# Shaping a minibinder for A-type ATP synthase subunit F

The target is A-type ATP synthase subunit F from unclassified Candidatus Bathyarchaeota.

Target sequence: MEIALVAEKDTVTCFKLAGLKRVYSVKNAGEAEKLVNELLKESNLGVILIAERFIDQIHGMMDKIAERKYPLIIPIPGMLAPAAVKTDFIVELIRRKTGVEVKL

Starting binder: SSEDYYAYYALQIYEALLRVVDDDGESEEVKEYRRRILKEAFEEFIEAFRENGGSPIVGYIEMGKMLRAFQD

Here is the predicted structure of the unmutated complex.
Amino acid sequence: MEIALVAEKDTVTCFKLAGLKRVYSVKNAGEAEKLVNELLKESNLGVILIAERFIDQIHGMMDKIAERKYPLIIPIPGMLAPAAVKTDFIVELIRRKTGVEVKL
Amino acid sequence: SSEDYYAYYALQIYEALLRVVDDDGESEEVKEYRRRILKEAFEEFIEAFRENGGSPIVGYIEMGKMLRAFQD
Repeated sequence: MEIALVAEKDTVTCFKLAGLKRVYSVKNAGEAEKLVNELLKESNLGVILIAERFIDQIHGMMDKIAERKYPLIIPIPGMLAPAAVKTDFIVELIRRKTGVEVKL
Repeated sequence: SSEDYYAYYALQIYEALLRVVDDDGESEEVKEYRRRILKEAFEEFIEAFRENGGSPIVGYIEMGKMLRAFQD
């Protein structure tokens, strides 16, 4: 199964530098919605990563997505958005899910 | 702190990739290898974030490395 990323150009550039192959730069939520519609026609996607700012536009498609097990739609963070989750909660969640002890 | 913000999303990506591994048509041997690689990449993300103070650009690059490790 493959992974696709849909995000702004600067975000896409960072993920390209890390070696991610299927990255798509979009300028707005309308472009993101159109692209996700095309990606959903593929049968080999496991995950679509999408910039958090576009997620509301994609929610209108969630009925179509919910009938499938895949792809998983996972939001990725913006550069300037602060965390909504407290440090202690995140540390404990990571420890429970992975066994990795995080010292902050 | 940006450490919390990116760690939360990295965990979501890690969990998603593990679910894909579980449902993949590969052998259990390949699946166990991929689970190990993902766990190592996630641990490296956490270490890099702790060492570098949670830079947003570092966060994106480290998430991308985790995704790249999954494809290998």

Every structure and every change in binding described here is a computer prediction, not a measurement.

## The first helix and its neighbours

Variant 1 swaps binder tyrosine 5 to leucine. In the first helix, Tyr5 hydrogen-bonds to target Glu52 and the Gly78 backbone, and rests against Pro77, Ala81 and Pro82. True or false: does this boost affinity over the starting design, our first incumbent?

Result: False; predicted affinity stays level, and the incumbent stands. Leu5 keeps only target Pro77, suggesting that the tyrosine's hydrogen bonds add little net benefit.

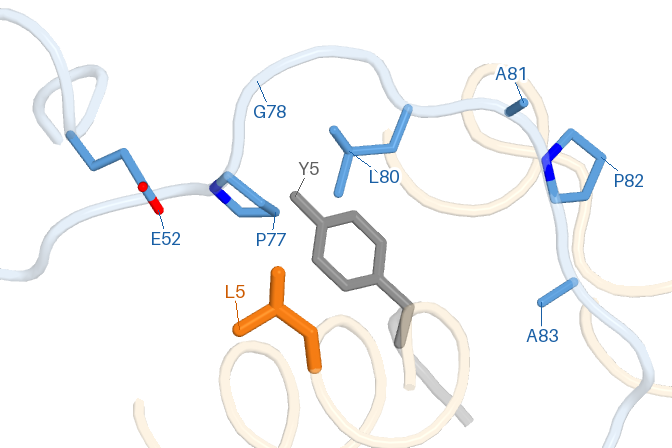
Tyrosine 5 to leucine, with the old side chain gray, the new one orange, and target residues including Glu52, Pro77 and Pro82 blue. Each close-up shows one of several predicted models, with close polar atoms joined by dashes; the text goes by what most predictions agree on, which may be fewer bonds.

Variant 2 swaps alanine 16 to isoleucine and, in the third helix, isoleucine 61 to glutamate. Ala16 sits against target Ile74, while Ile61 grazes target Cys14 and Ala18. Would this binder hold on more firmly?

Result: No, far less firmly in the prediction, and both swaps are dropped. The variant cannot be placed on the target with confidence. Crowding at position 16 or a charge beside nonpolar surface at 61 could be responsible, but the effects cannot be separated.

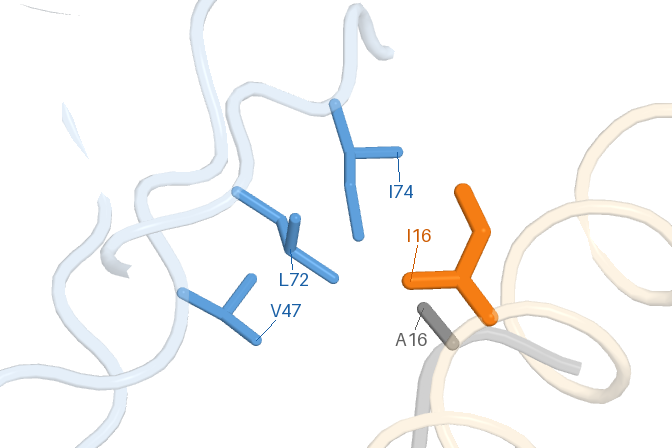
Alanine 16 to isoleucine, beside target Val47, Leu72 and Ile74.

Variant 3 swaps isoleucine 13 to histidine and valine 20 to leucine, both in the first helix. Ile13 touches target Leu49, and Val20 meets target Met1, Gly46 and Tyr70. Is the effect on affinity enhancing, neutral or detrimental?

Result: Neutral, as modelled, so neither is kept. His13 retains target Leu49 and hydrogen-bonds to the Pro75 backbone, while Leu20 adds target Val47. The cost of taking histidine out of water may offset these gains.

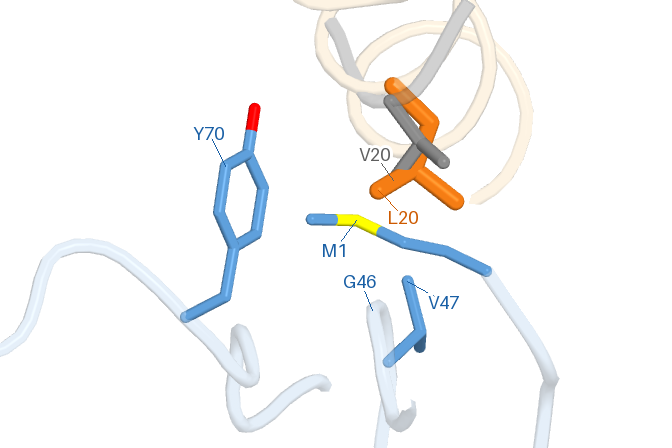
Valine 20 to leucine, among target Met1, Gly46, Val47 and Tyr70.

Variant 4 swaps tyrosine 8 to glutamate and isoleucine 61 to tyrosine. Tyr8, in the first helix, leans on target Ile90; Ile61 only brushes target Cys14 and Ala18. True or false: does the pair raise affinity?

Result: False; computed affinity is about the same, and the incumbent stays. Glu8 has no lasting contact, whereas Tyr61 reaches target Leu17 and Ala18. A loss and a gain may cancel, or both may be minor.

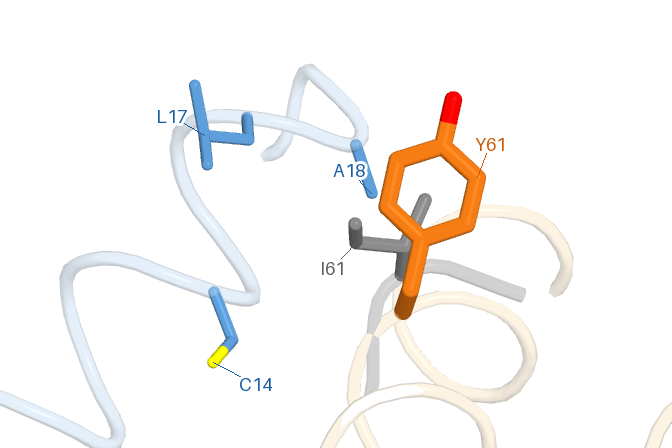
Isoleucine 61 to tyrosine, near target Cys14, Leu17 and Ala18.

## The rim along the second and third helices

Variant 5 swaps lysine 39 to asparagine in the second helix, where Lys39 skims target Thr98 and Val100. Would asparagine give a firmer hold?

Result: No, the predicted hold is about as firm as before, and Lys39 remains. Asn39 makes no steady contact, but there was probably little to lose.

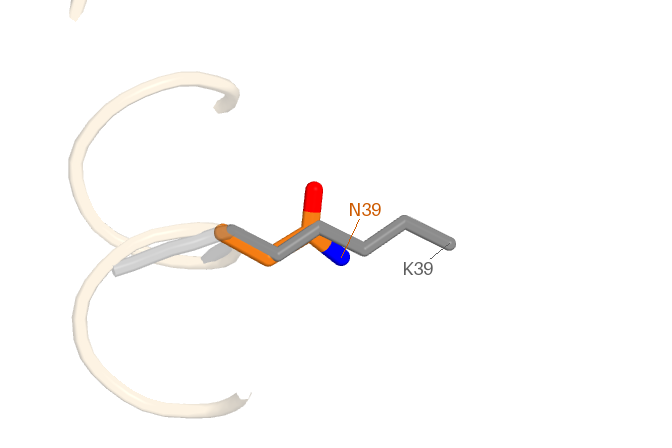
Lysine 39 to asparagine, with the old binder laid onto the new pose and no target residue close enough to draw.

Variant 6 swaps arginine 68 to valine. Near the end of the third helix, Arg68 lies against target Gly19. Is this enhancing, neutral or detrimental?

Result: Enhancing, by prediction, and this variant becomes the incumbent. Val68 touches both Gly19 and Leu20 of the target. A compact nonpolar side chain plausibly suits this patch better than a long, flexible, charged one. The gain comes even though binder Leu17 loses target Ile3 and binder Val20 loses target Gly46.

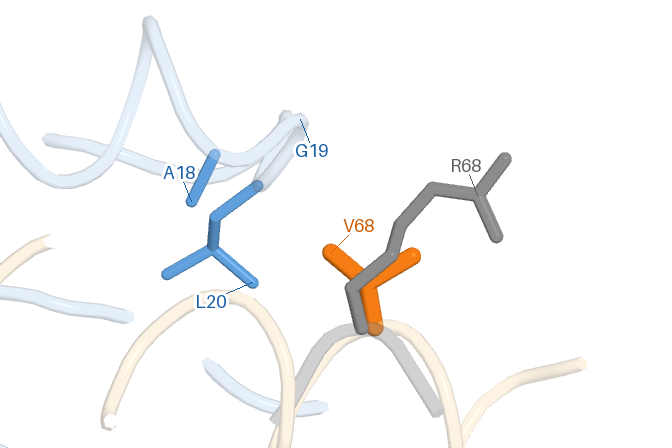
Arginine 68 to valine, beside target Ala18, Gly19 and Leu20.

## Around the target's Pro77 and nearby strands

Variant 7 swaps tyrosine 5 to methionine. Tyr5 still bonds to target Glu52 and the Gly78 backbone and covers Pro77, Ala81 and Pro82. True or false: does methionine boost affinity?

Result: False; modelled affinity stays level, so Tyr5 is retained. Met5 touches only target Pro77, and binder Glu15 slips off target Lys97. As with leucine, a nonpolar contact with the proline seems sufficient.

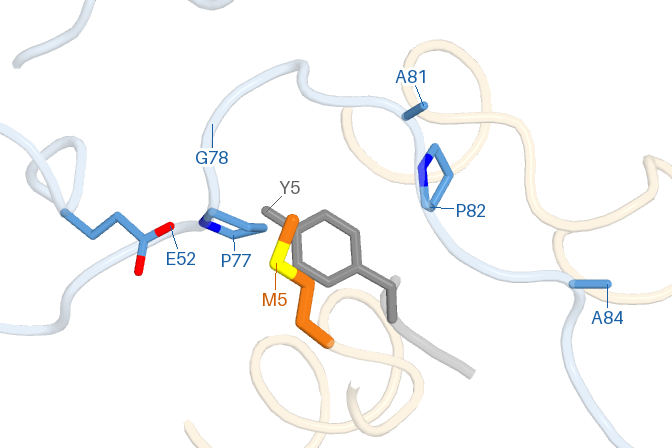
Tyrosine 5 to methionine, with target Glu52, Pro77, Gly78, Ala81 and Pro82.

Variant 8 swaps tyrosine 9 to leucine, one helical turn along. Tyr9 hydrogen-bonds to target Glu52 and lies across Pro75, Ile76 and Pro77. Would the binder grip more firmly?

Result: No, it is predicted to grip far less firmly, and the swap is discarded. Leu9 keeps target Ile76 and Pro77 but loses Pro75 and the Glu52 bond. Binder Tyr60 and Met63 also come away from target Pro77, so Tyr9 may organise the surrounding interface as well as making its own contacts.

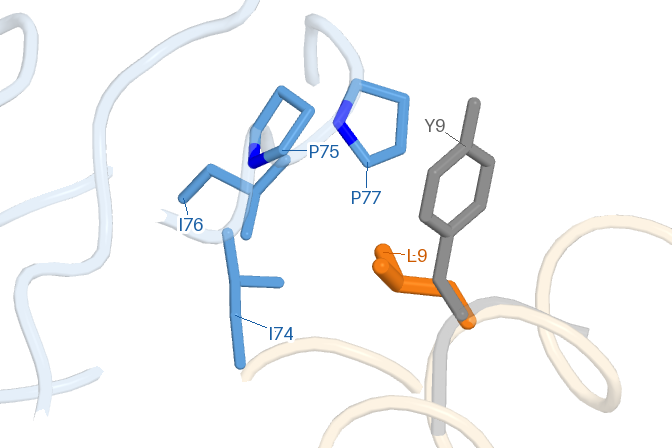
Tyrosine 9 to leucine by target Ile74 through Pro77, with the old binder laid onto the new pose.

Variant 9 swaps leucine 67 to tyrosine. From the third helix, Leu67 nestles among target Ile3, Phe15, Leu20 and Leu49. Is the change enhancing, neutral or detrimental?

Result: Strongly detrimental to computed affinity, so Leu67 stays. No reliable bound arrangement emerges, leaving the new contacts unknown. A bulky ring tipped with a hydroxyl probably fits poorly in this greasy pocket.

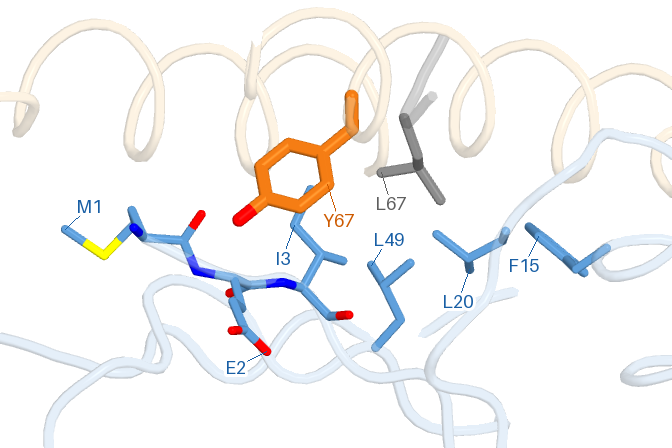
Leucine 67 to tyrosine, laid onto the earlier design's pose among target Ile3, Phe15, Leu20 and Leu49.

## Along the target's C-terminal stretch

Variant 10 swaps isoleucine 46 to alanine in the second helix, where Ile46 contacts target Val102. True or false: does affinity go up?

Result: False; predicted affinity holds steady, and the incumbent is unchanged. Ala46 only just reaches target Val100 and Val102, suggesting that the larger side chain contributes little here.

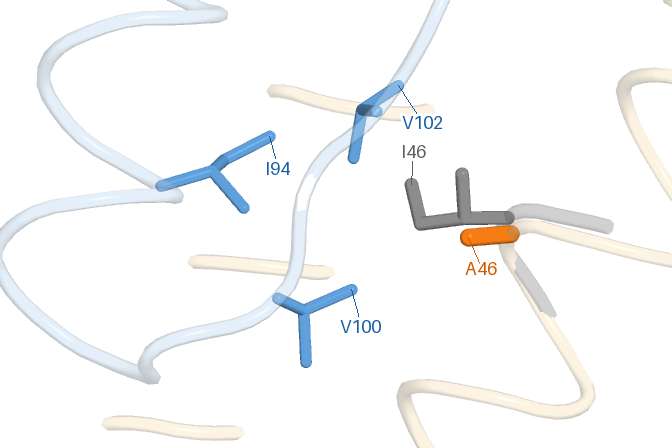
Isoleucine 46 to alanine, near target Ile94, Val100 and Val102.

Variant 11 swaps aspartate 4 to alanine. At the start of the first helix, Asp4 touches target Val85 and Thr87, hydrogen-bonding to the threonine's side chain and backbone. Would alanine give a firmer hold?

Result: Yes, a far firmer one in the model, and Ala4 joins Val68 in the new incumbent. Ala4 rests on target Thr87 and Ile90, while binder Val20 loses target Tyr70. Partly burying aspartate's charge may have cost more than its hydrogen bonds repaid. Alanine avoids that cost and generally favors a helix.

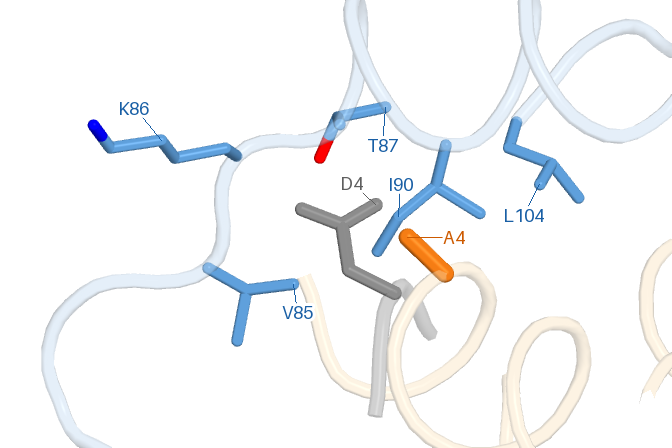
Aspartate 4 to alanine, with target Val85, Thr87 and Ile90.

## The target's Gly78 loop and adjoining surface

Variant 12 swaps tyrosine 6 to isoleucine. In the first helix, Tyr6 sits on target Pro77 and hydrogen-bonds to the backbone of Gly78 and Met79. Is that enhancing, neutral or detrimental?

Result: Neutral in the prediction, and it is not kept. Ile6 scarcely reaches target Pro77, while binder Phe42 picks up target Val100. The tyrosine's hydrogen bonds appear dispensable.

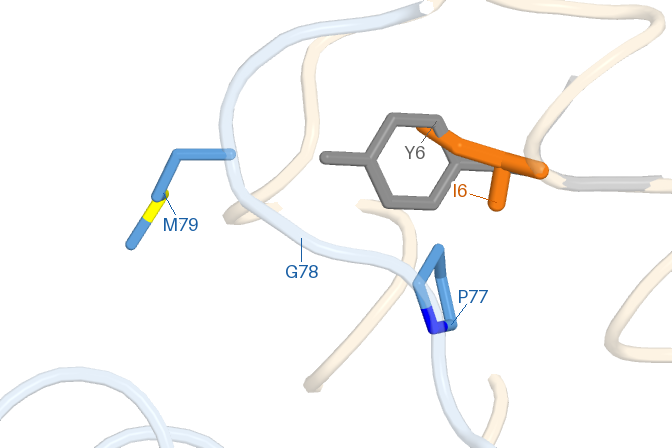
Tyrosine 6 to isoleucine, beside target Pro77, Gly78 and Met79.

Variant 13 swaps alanine 16 to valine and leucine 67 to valine. Ala16 meets target Ile74, and Leu67 fills the pocket of target Ile3, Phe15, Leu20 and Leu49. True or false: does the pair boost affinity?

Result: False; computed affinity stays level, and neither carries forward. Val16 adds target Leu72, while Val67 keeps only target Ile3 and Leu49. Other contacts shuffle, with binder Ile13 losing target Leu49 and binder Tyr6 gaining packing against target Met79. Modest nonpolar changes seem tolerable together, though one could be compensating for the other.

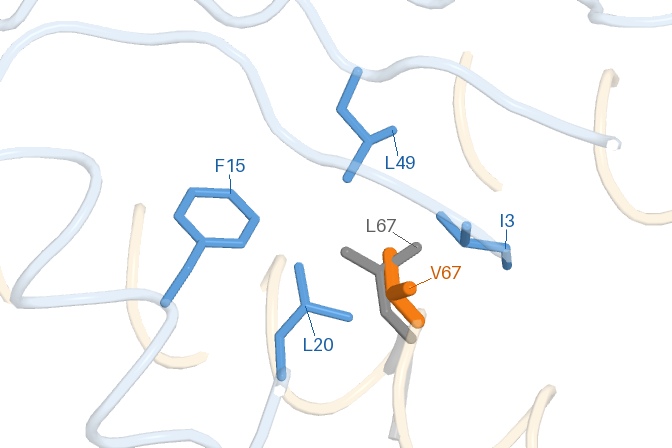
Leucine 67 to valine, among target Ile3, Phe15, Leu20 and Leu49.

Variant 14 swaps tyrosine 60 to glutamine. From the third helix, Tyr60 contacts target Thr11, Cys14, Phe15, Pro77 and Met79, and bonds to the backbone of Pro77 and Met79. Would the binder hold more firmly?

Result: No, less firmly by prediction, so Tyr60 remains. Gln60 hydrogen-bonds to target Thr11 and the Pro77 backbone, but loses the packing on Pro77 and the bond to Met79. Binder Ala4 and Ile57 also lose contacts, although binder Lys65 gains target Ala18. A broad, rigid ring probably fills this space better than a flexible amide.

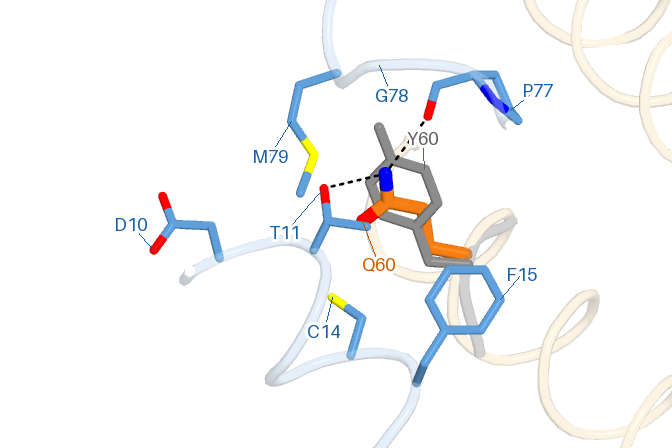
Tyrosine 60 to glutamine, surrounded by target Thr11, Cys14, Phe15, Pro77 and Met79.

## The target's Thr98 helix and the outlying loops

Variant 15 swaps phenylalanine 42 to asparagine. In the second helix, Phe42 presses against target Ile94 and Thr98. Is the effect enhancing, neutral or detrimental?

Result: Severely detrimental to modelled affinity, and Phe42 stays. Asn42 finds no stable partner. Binder Tyr5 also loses its bond to target Gly78, and binder Ile61 leaves target Cys14, though binder Val20 regains target Tyr70. A small polar group likely cannot replace the ring's hydrophobic cover on this target helix.

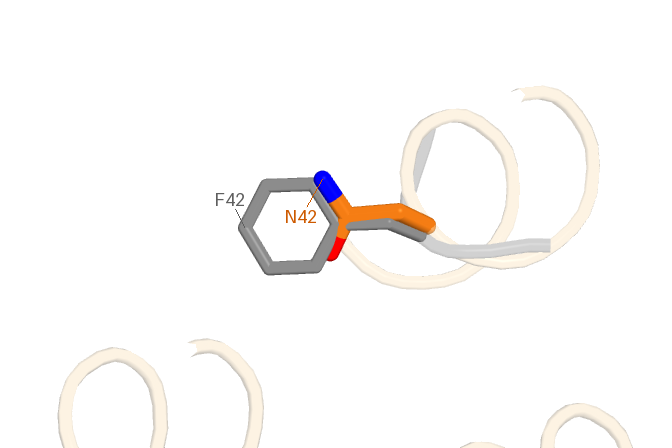
Phenylalanine 42 to asparagine, with the old binder laid onto the new pose and no target residue near enough to show.

Variant 16 swaps tyrosine 6 to phenylalanine and arginine 19 to glutamine, both in the first helix. Tyr6 touches target Pro77 and bonds to the Gly78 and Met79 backbone. Arg19 touches target Leu72 and bonds through its own backbone to target Tyr70. True or false: does affinity rise?

Result: True, predicted affinity goes up, and both swaps enter the incumbent. Phe6 keeps target Pro77 without the hydrogen bonds, Gln19 repeats arginine's contacts, and binder Ala4 loses target Ile90. The contacts do not explain the gain, and neither swap can take the credit alone.

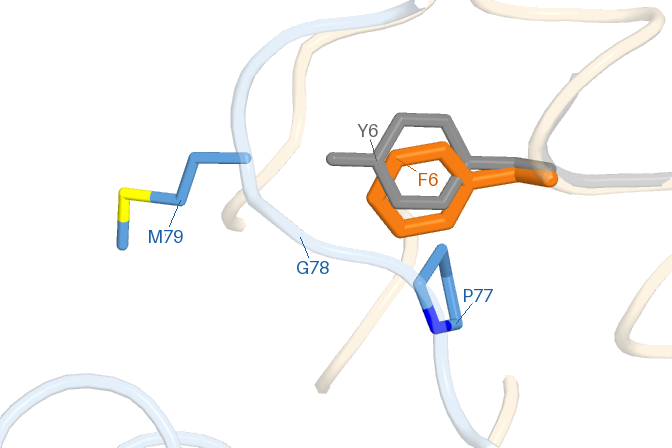
Tyrosine 6 to phenylalanine, next to target Pro77, Gly78 and Met79.

Variant 17 swaps lysine 39 to arginine. In this incumbent, Lys39 hydrogen-bonds to the backbone of target Thr98 and touches Val100. Would arginine tighten the hold?

Result: No, the computed hold is much as before, and Lys39 is kept. Arg39 makes the same contacts, so the two long, positive side chains look interchangeable.

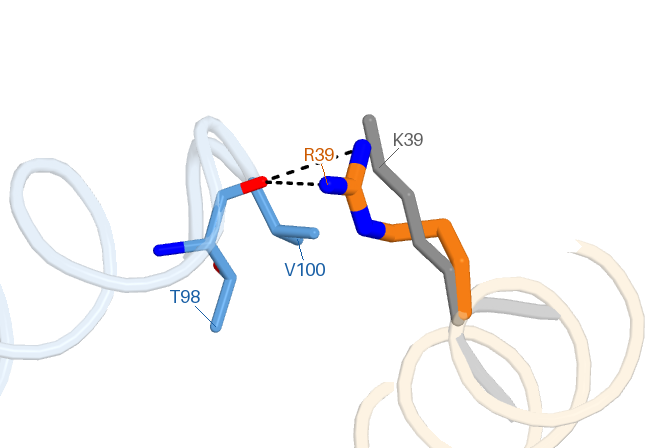
Lysine 39 to arginine, by target Thr98 and Val100.

Variant 18 swaps glutamate 3 to arginine at the tip of the first helix, where Glu3 lightly brushes target Leu104. Is this charge reversal enhancing, neutral or detrimental?

Result: Neutral, as predicted, and the incumbent stands. Arg3 lies against target Leu104 and bonds to its backbone, while binder Lys39 loses target Val100. A bond to the presumably mobile end of a chain may be worth little.

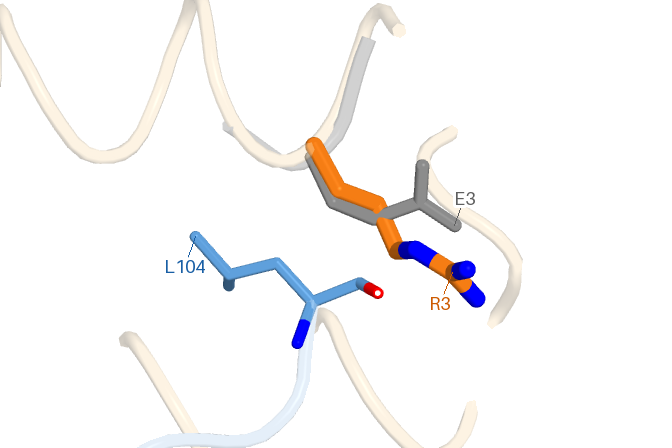
Glutamate 3 to arginine, beside target Leu104.

Variant 19 swaps valine 20 to leucine, this time alone. Val20 now touches only target Met1. True or false: does the longer side chain boost affinity?

Result: False; modelled affinity stays level, and Val20 remains. Leu20 gives up target Met1 for Gly46, Val47 and Tyr70, apparently an even trade.

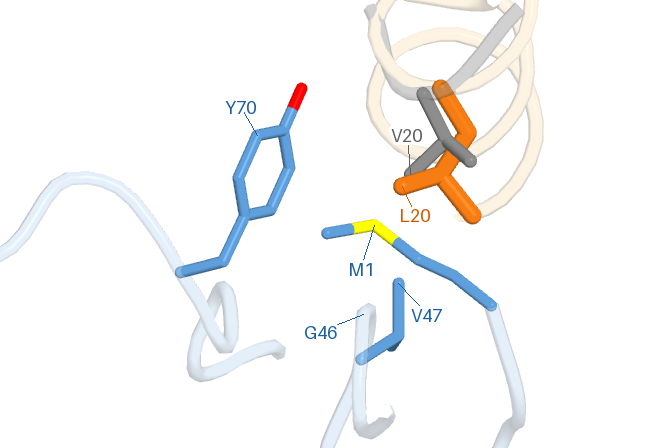
Valine 20 to leucine, with target Met1, Gly46, Val47 and Tyr70.

## The whole interface

The best design carries aspartate 4 to alanine, tyrosine 6 to phenylalanine, arginine 19 to glutamine and arginine 68 to valine. It is predicted to bind far better than the start, with a confidently modelled interface.

Final binder: SSEAYFAYYALQIYEALLQVVDDDGESEEVKEYRRRILKEAFEEFIEAFRENGGSPIVGYIEMGKMLVAFQD

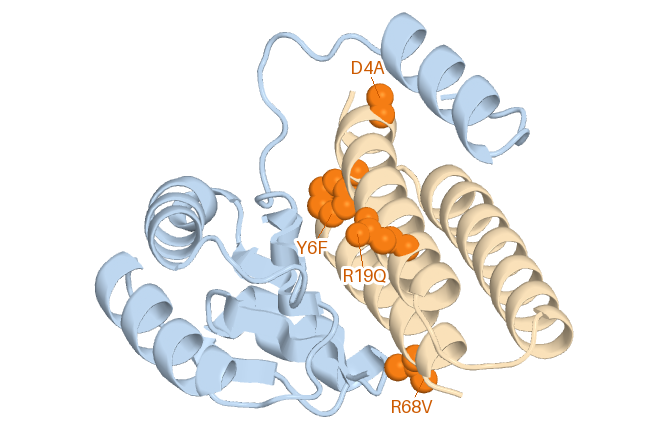
The final complex, with the target pale blue, the binder pale orange and side chains that differ from the start as orange spheres.

The predictions favor a binder anchored by aromatic rings: Tyr9 across target Pro75 to Pro77 with its bond to Glu52, Phe42 on target Ile94 and Thr98, and Tyr60 between target Phe15 and the Pro77 loop. Binder position 67 suits a medium aliphatic side chain facing target Ile3 and Leu49.

At the edges, they favor small nonpolar residues over the original charged ones, with alanine at binder position 4 and valine at 68. Binder Phe6 and Gln19 are favored as a pair. Binder positions 3, 5, 20, 39 and 46 tolerate the swaps tried, and an extra hydrogen bond does not by itself promise a gain.

The changes to avoid, according to the predictions, are trading the anchor rings for smaller side chains, putting tyrosine at binder position 67, and combining isoleucine at 16 with glutamate at 61.